Fitting a nanobody to a Sel1 repeat protein

A leucine sits directly beside a glutamate on one helix of the target, a Sel1 domain repeat-containing protein from Marinobacter, putting an oily side chain next to a negative charge. The binder was a 116-residue nanobody, with three loops, CDR1 to CDR3, on a supporting framework. All structures here were predicted, and the binding outcomes were computed from them rather than measured.

The target, possibly one domain of the full protein: MQPIRHALKAMALVVLIALVPTTTQAQPADDQTRVARDMIRVLEAYAVYKMGQYDLAFERYMTLAKDGNRQGILNVANMYAAGKGVEQSDTNAFQWYLKLAESGDRFGIEETAKAYRTGTGVQVDTERARYWEQRAEVGS

The starting nanobody: EVQLVESGGGLVQPGRSLTLSCAASGFTVSGNVMGWYRQAPGKQRELVAAIILDITYYADSVKGRFTISRDNAKNSIYLQMNSLRPEDTALYYCAARDFLTRKSYWGQGTQVTVSS

This is the structural model for those sequences.
């Protein structure tokens, strides 16, 4: 599903204003700093998970997931699916897999397709399953 | 008191290798996140490599050239730096992070200069 923020009708003539160079995009150094910080947070959550403190691991992965970190989203979905550190919920697991799929993540796409095919956490929907299955094959 | 002491920096020619060491005291390296950061003049500090349990991470700019390792008996970590380039010139910091409390500890750094 492609959200269209708004149908901004191009009023004719706006192009004439674009003689000024556009502003710069986000700086790579800021992106690399955020990526490094996020990677350390993922490793911390992984260590907590491996030591068996699942409730703390879920909290740490959830913080990452709410910030849009794909590893956080994936692990939150998996922990809901397995009932580790949180009450088991196929419905919540599906919602997080779908969010991951909408970001273009291949694993999220595959899990979302399976969920629609099997009715896991969502009502069976063969047309949506086919849509997501096609998305997974294009990424291969 | 936690202390991280880096060593092994120096001046080397491009294409050569160096091994950095970081000895920890007051902090156990096994079971925690250990890492190497670097900061070139005028640049922000960046994560180069990290290790926890059986997992390692490398920045894209160093993959295939740098290797992080851990020696639990010596309570130390290492950074093997191969095929060094002038852009690897930086002050290299050892960092430790308690995975439960999230408290970070930093060494004072060791300088690596890659130049003809």
């Amino acid at each position: 599903m492609q959200p269209i923020r708004h149908a901004l009708k191009a009023m004719a003539l706006v192009v004439l204003i674009a003689l000024v160079p556009t502003t710069t995009q986000a700086q790579p150094a800021d992106d690399q700093t955020r990526v490094a910080r996020d990677m350390i947070r993922v490793l911390e959550a992984y260590a907590v998970y491996k030591m068996g403190q699942y409730d703390l691991a879920f909290e740490r992965y959830m913080t990452l997931a709410k910030d849009g970190n794909r590893q956080g989203i994936l692990n939150v979905a998996n922990m809901y699916a397995a009932g580790k550190g949180v009450e088991q919920s196929d419905t919540n697991a599906f919602q997080w897999y779908l969010k991951l799929a909408e970001s273009g993540d291949r694993f999220g796409i595959e899990e979302t397709a399976k969920a629609y095919r099997t009715g896991t956490g969502v009502q069976v929907d063969t047309e949506r399953a086919r849509y997501w299955e096609q998305r997974a094959e294009v990424g291969s | 008191e936690v202390q991280l002491v880096e060593s092994g920096g120096g001046l080397v020619q491009p294409g050569r290798s160096l091994t950095l060491s970081c000895a920890a005291s007051g902090f156990t390296v096994s079971g925690n996140v250990m890492g190497w950061y670097r900061q070139a003049p005028g640049k922000q500090r960046e994560l180069v490599a990290a290790i926890i349990l059986d997992i390692t991470y490398y920045a894209d700019s160093v993959k295939g050239r740098f290797t992080i390792s851990r020696d639990n008996a010596k309570n130390s970590i290492y950074l093997q730096m191969n095929s060094l380039r002038p852009e690897d010139t930086a002050l290299y910091y050892c960092a430790a992070r308690d995975f439960l409390t999230r408290k970070s500890y930093w060494g004072q750094g060791t300088q690596v200069t890659v130049s003809s």

Numbering runs sequentially along each chain, not by an antibody scheme. Each round mutated the baseline, the best nanobody so far. At the outset, the model could not place the nanobody reliably on the target.

Round 1 made the mutation L53R in CDR2. When it was modeled, the complex was destabilized. A hydrophobic side chain became a charged one, but neither version had a dependable pose to explain the loss.

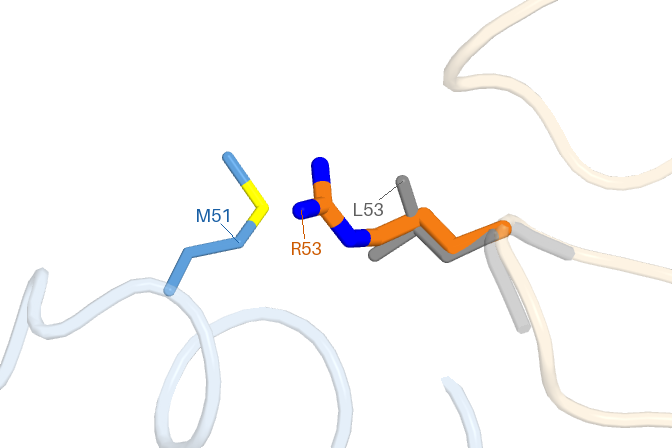
L53R near target Met51, with the old side chain gray, the new one orange and the target's residues blue. Each close-up shows one of several predicted models, with close polar atoms joined by dashes; only those that persist from model to model count as bonds in the text.

Round 2 paired R97Y with R102G in CDR3. Per the model, they probably impaired recognition of the target. Two positive charges went at once and the placement stayed uncertain, so neither mutation could be singled out.

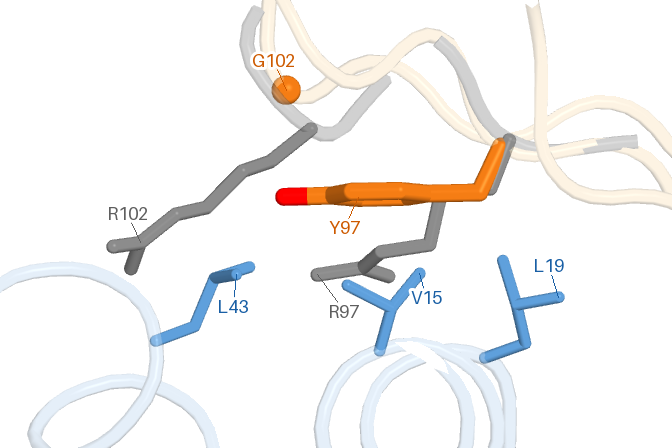
R97Y and R102G with target Val15, Leu19 and Leu43.

Round 3 made F99A in CDR3. As a result, predicted affinity increased greatly, and this became the baseline. The nanobody now had a defined pose, with a backbone hydrogen bond from its Ala99 to target Arg60. Such a bond needs no large side chain, and the phenylalanine ring may have kept the loop from approaching.

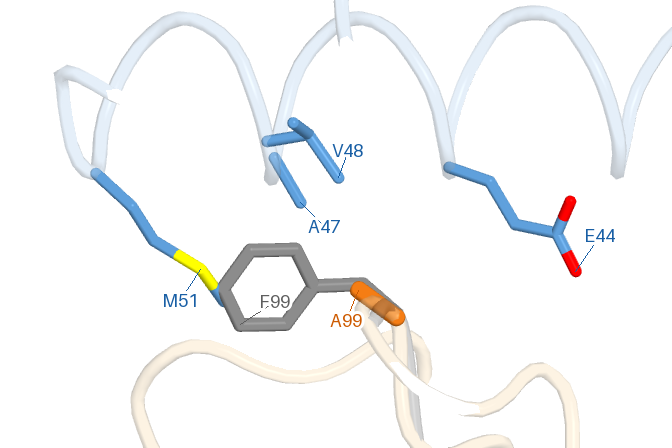
F99A with target Glu44, Ala47, Val48 and Met51.

Round 4 made R97P in CDR3. Judged against the baseline, its predicted hold was far looser. Binder Arg97 had lain against target Ile40 and Glu44, forming a salt bridge with the latter; with proline, no reliable pose remained. Losing the charge pair, constraining the backbone, or both could have been responsible.

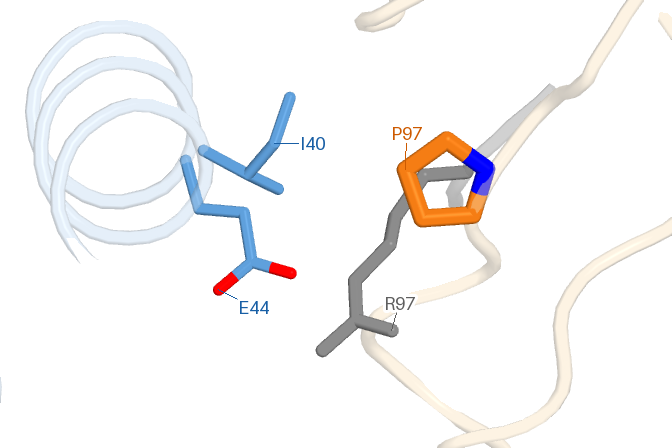
R97P with target Ile40 and Glu44.

Round 5 introduced I52A in CDR2, and the modeled complex was tighter. Binder Ile52 had touched target Leu43 and Ala47, whereas alanine reached only Leu43. Binder Ile55 now met Leu43 too, although binder Gln44 lost a hydrogen bond to target Thr33. The smaller side chain perhaps let the loop settle against the helix. I52A joined the baseline.

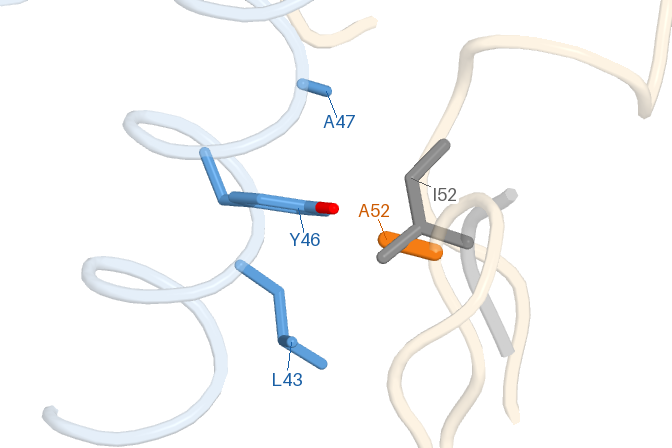
I52A with target Leu43, Tyr46 and Ala47.

In round 6, V33N in CDR1 rendered the binder far less sticky toward the target in the prediction. Binder Val33 had rested on target Leu43 and Glu44, and the variant could not be placed with confidence. Asparagine is similar in size but polar, so its amide was probably a poor partner for the leucine.

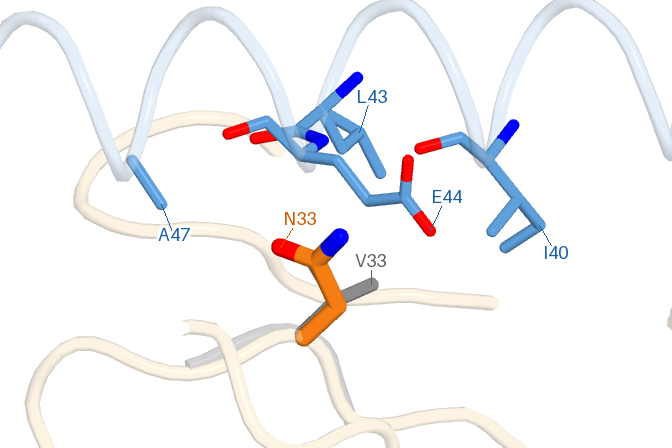
V33N with target Ile40, Leu43, Glu44 and Ala47.

Round 7 combined N32W in CDR1 with A50S in CDR2. When they were modeled, the complex was destabilized. Binder position 32 made no consistent contact either way, position 50 still only grazed target Ile40 and Leu43, and binder Ala99 gained contact with target Glu44. These contacts did not explain the decline.

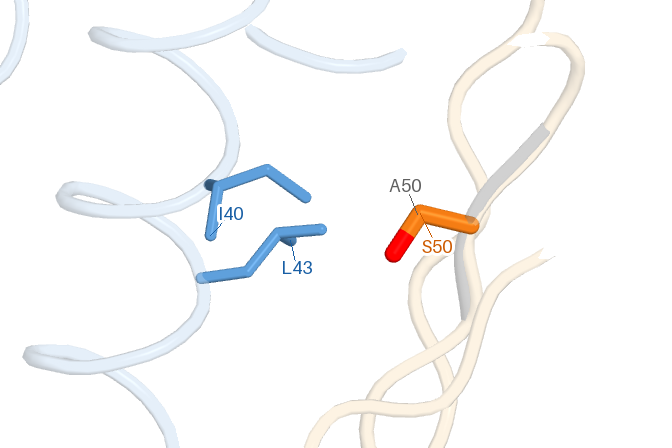
A50S with target Ile40 and Leu43.

Round 8 made Y57P in CDR2. Per the model, it probably left recognition intact. Binder Tyr57 had leaned on target Met39, and proline touched both Met39 and Leu43, suggesting that the aromatic ring was dispensable. With no clear gain, the baseline kept tyrosine.

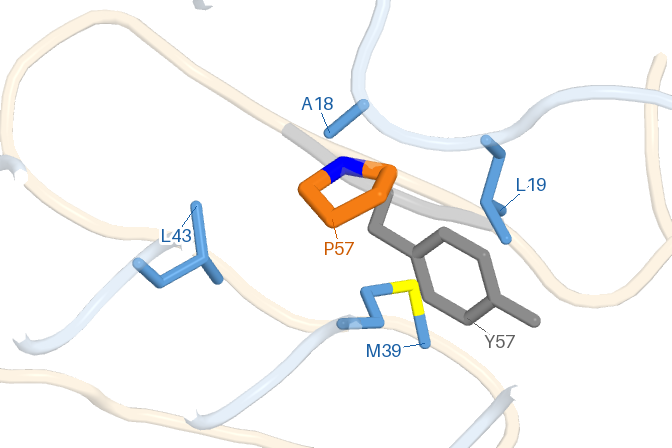
Y57P with target Ala18, Leu19, Met39 and Leu43.

Round 9 made A99Q in CDR3, and predicted affinity decreased sharply. Glutamine touched target Glu44 and hydrogen-bonded to Arg60, replacing alanine's backbone bond. However, binder Leu100 lost both its contact with target Met51 and its backbone bond to Arg60, and binder Arg102 stopped packing against Glu44. The longer side chain apparently made its contacts at its neighbors' expense.

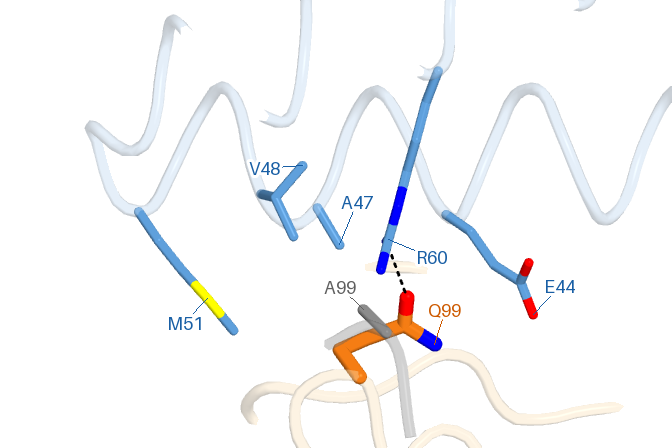
A99Q with target Glu44, Ala47, Val48, Met51 and Arg60.

Round 10 paired N32F in CDR1 with A99D in CDR3. Against the baseline, the computed hold was far looser. No trustworthy pose remained to support the bond from binder position 99 to target Arg60. Aspartate might have been repelled by target Glu44, but its effect was not separated from that of N32F.

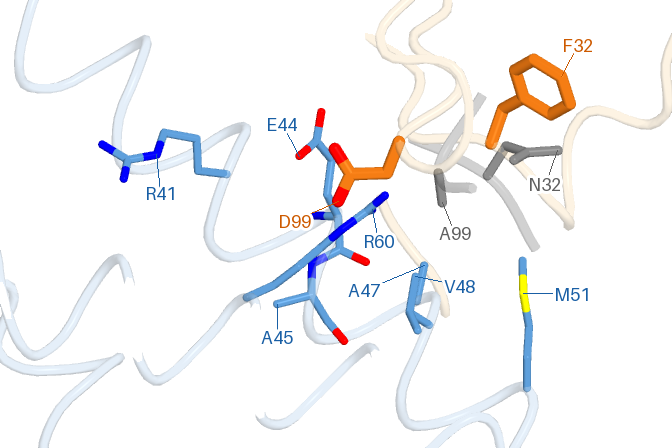
A99D and N32F with target residues including Glu44, Ala47, Val48, Met51 and Arg60.

Round 11 introduced L53W and Y57M in CDR2, and the predicted complex was tighter. Binder Trp53 kept leucine's contacts with target Tyr46 and Lys50, and also lay against Ala47 and hydrogen-bonded to its backbone, something a leucine side chain cannot do. Binder Met57 reached beyond target Met39 to Val42 and Leu43, while the binder's framework Leu47 gained contact with Met39. Either mutation could have helped by covering more of the helix, and both were carried forward.

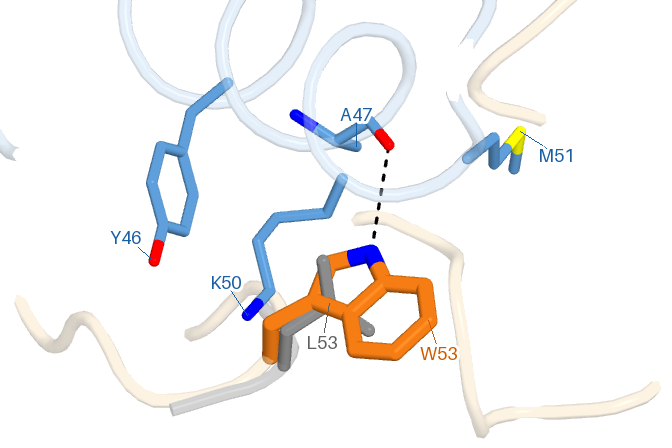
L53W with target Tyr46, Ala47, Lys50 and Met51.

In round 12, A50I in CDR2 rendered the binder less sticky in the model. Alanine had only brushed target Ile40 and Leu43, whereas isoleucine pressed against both and against Met39. Yet binder Leu47 lost its contact with Ile40, so the added bulk may have displaced packing that already served well.

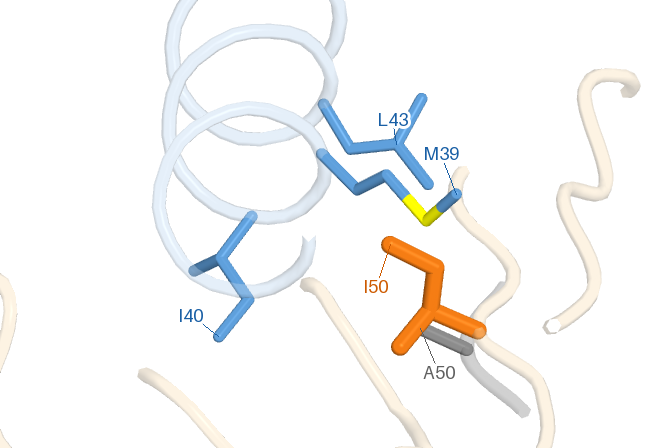
A50I with target Met39, Ile40 and Leu43.

Round 13 made M57Q in CDR2. When it was modeled, the complex was essentially unaffected. Glutamine kept the contacts with target Met39 and Leu43 but lost Val42, which therefore seemed to matter little. Methionine stayed in the baseline.

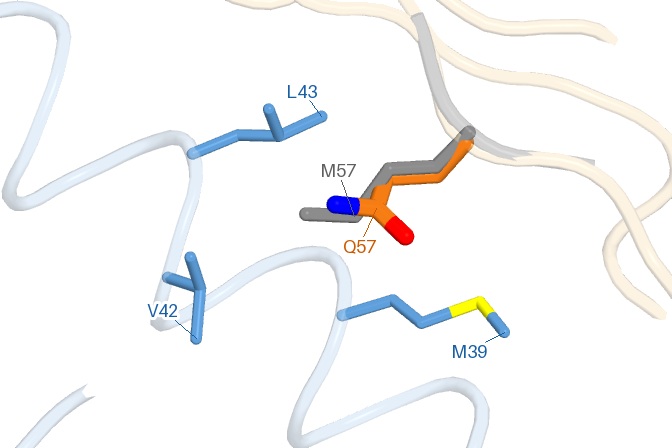
M57Q with target Met39, Val42 and Leu43.

Round 14 made I55N in CDR2, which per the model probably left recognition intact. Asparagine lay against target Leu43 and Tyr46 just as isoleucine had. Perhaps this position was exposed enough for an amide to stay hydrated. The mutation was not kept.

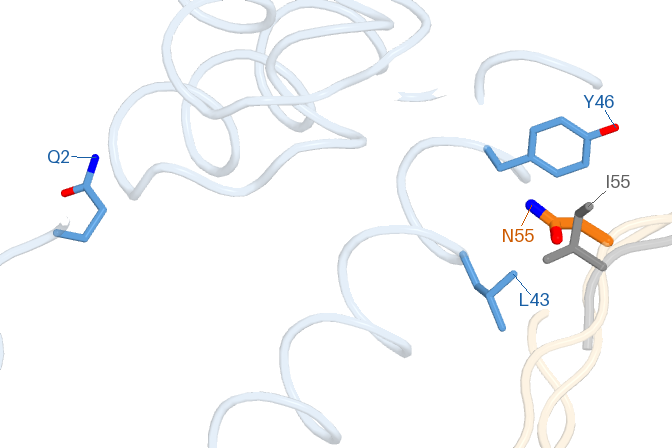
I55N with target Gln2, Leu43 and Tyr46.

Round 15 combined I55F in CDR2 with A99R in CDR3. As a result, computed affinity fell steeply. Binder Phe55 retained the contacts with target Leu43 and Tyr46. Binder Arg99 kept the backbone bond to target Arg60 and spread over Ala47, Val48 and Met51, while Met51 lost binder Leu100 and met Trp53 instead. Crowding of CDR3 was plausible, as in round 9, though I55F may have contributed.

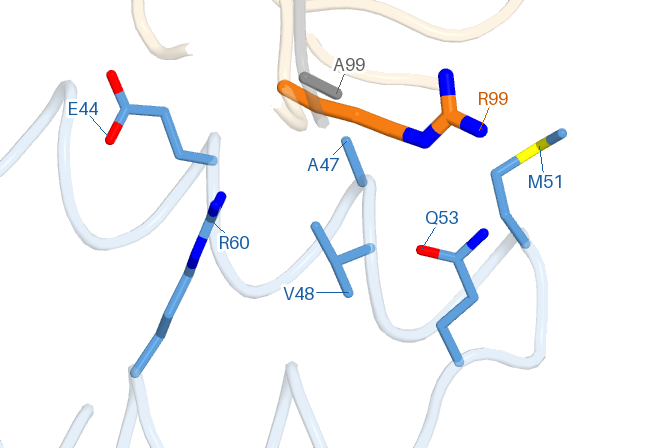
A99R with target Glu44, Ala47, Val48, Met51, Gln53 and Arg60.

Round 16 made R102S in CDR3. Judged against the baseline, its predicted hold was neither clearly firmer nor looser. Binder Arg102 had touched target Glu44 and Arg60, forming a salt bridge with the first while facing the like charge of the second. Serine simply hydrogen-bonded to Glu44, so lost attraction and relieved repulsion may have canceled. Arginine stayed.

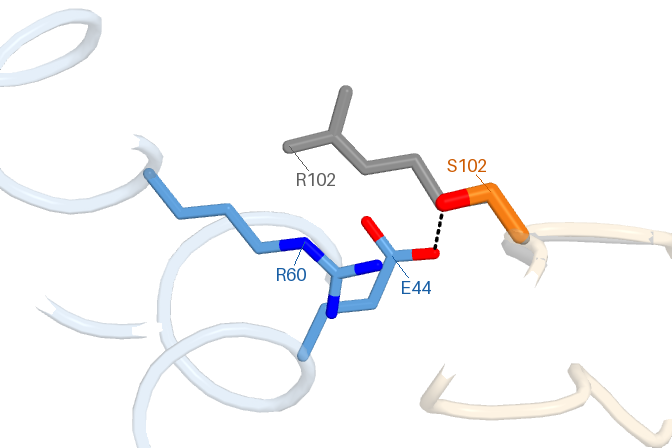
R102S with target Glu44 and Arg60.

Round 17 introduced A50G in CDR2 and A99S in CDR3, and the modeled complex was weaker. Binder Gly50 still grazed target Leu43 but no longer Ile40, and binder Ser99 kept the backbone bond to target Arg60. These small changes did not settle the cause; added flexibility or polarity might have mattered.

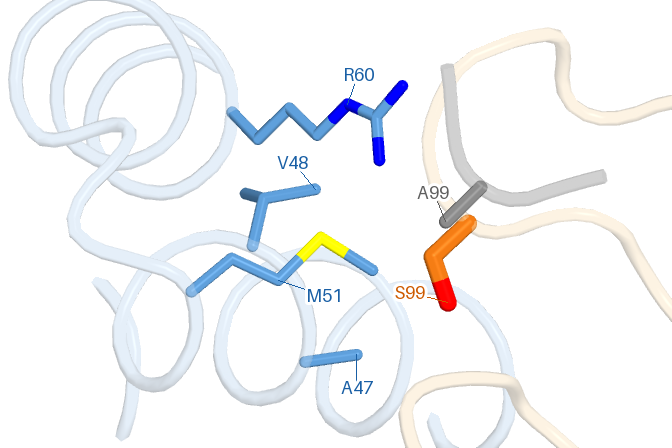
A99S with target Ala47, Val48, Met51 and Arg60.

The best design was therefore the round 11 baseline, carrying I52A, L53W, Y57M and F99A. Its interface was modeled with confidence, and its predicted binding was far better than at the start.

Its sequence: EVQLVESGGGLVQPGRSLTLSCAASGFTVSGNVMGWYRQAPGKQRELVAAIAWDITMYADSVKGRFTISRDNAKNSIYLQMNSLRPEDTALYYCAARDALTRKSYWGQGTQVTVSS

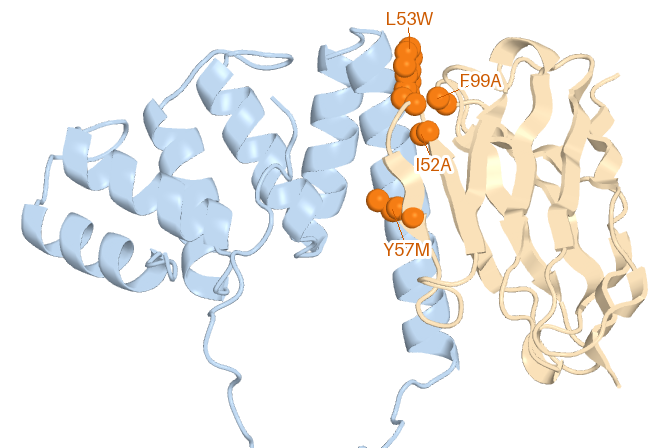
The whole final complex, with the target pale blue, the binder pale orange and side chains that differ from the start as orange spheres.

The predictions favored a binder that covered the target helix around Leu43 with mostly nonpolar side chains. Binder Val33 and a small Ala52 met that leucine, and framework Leu47 covered target Ala36, Met39 and Ile40. Binder Trp53 and Met57, favored as a pair, extended the coverage along the helix. Polar anchors completed the interface: binder Arg97 paired with target Glu44, binder Asp54 hydrogen-bonded to target Tyr46, and the backbones of binder Ala99 and Leu100 engaged target Arg60.

On the binder, positions 55, 57 and 102 tolerated the single substitutions tried. The predictions argued against asparagine at 33, proline at 97, and extra bulk at 50, 52 and especially 99, three positions where nothing tried beat alanine. A larger side chain tended to be disfavored when it cost its neighbors their contacts.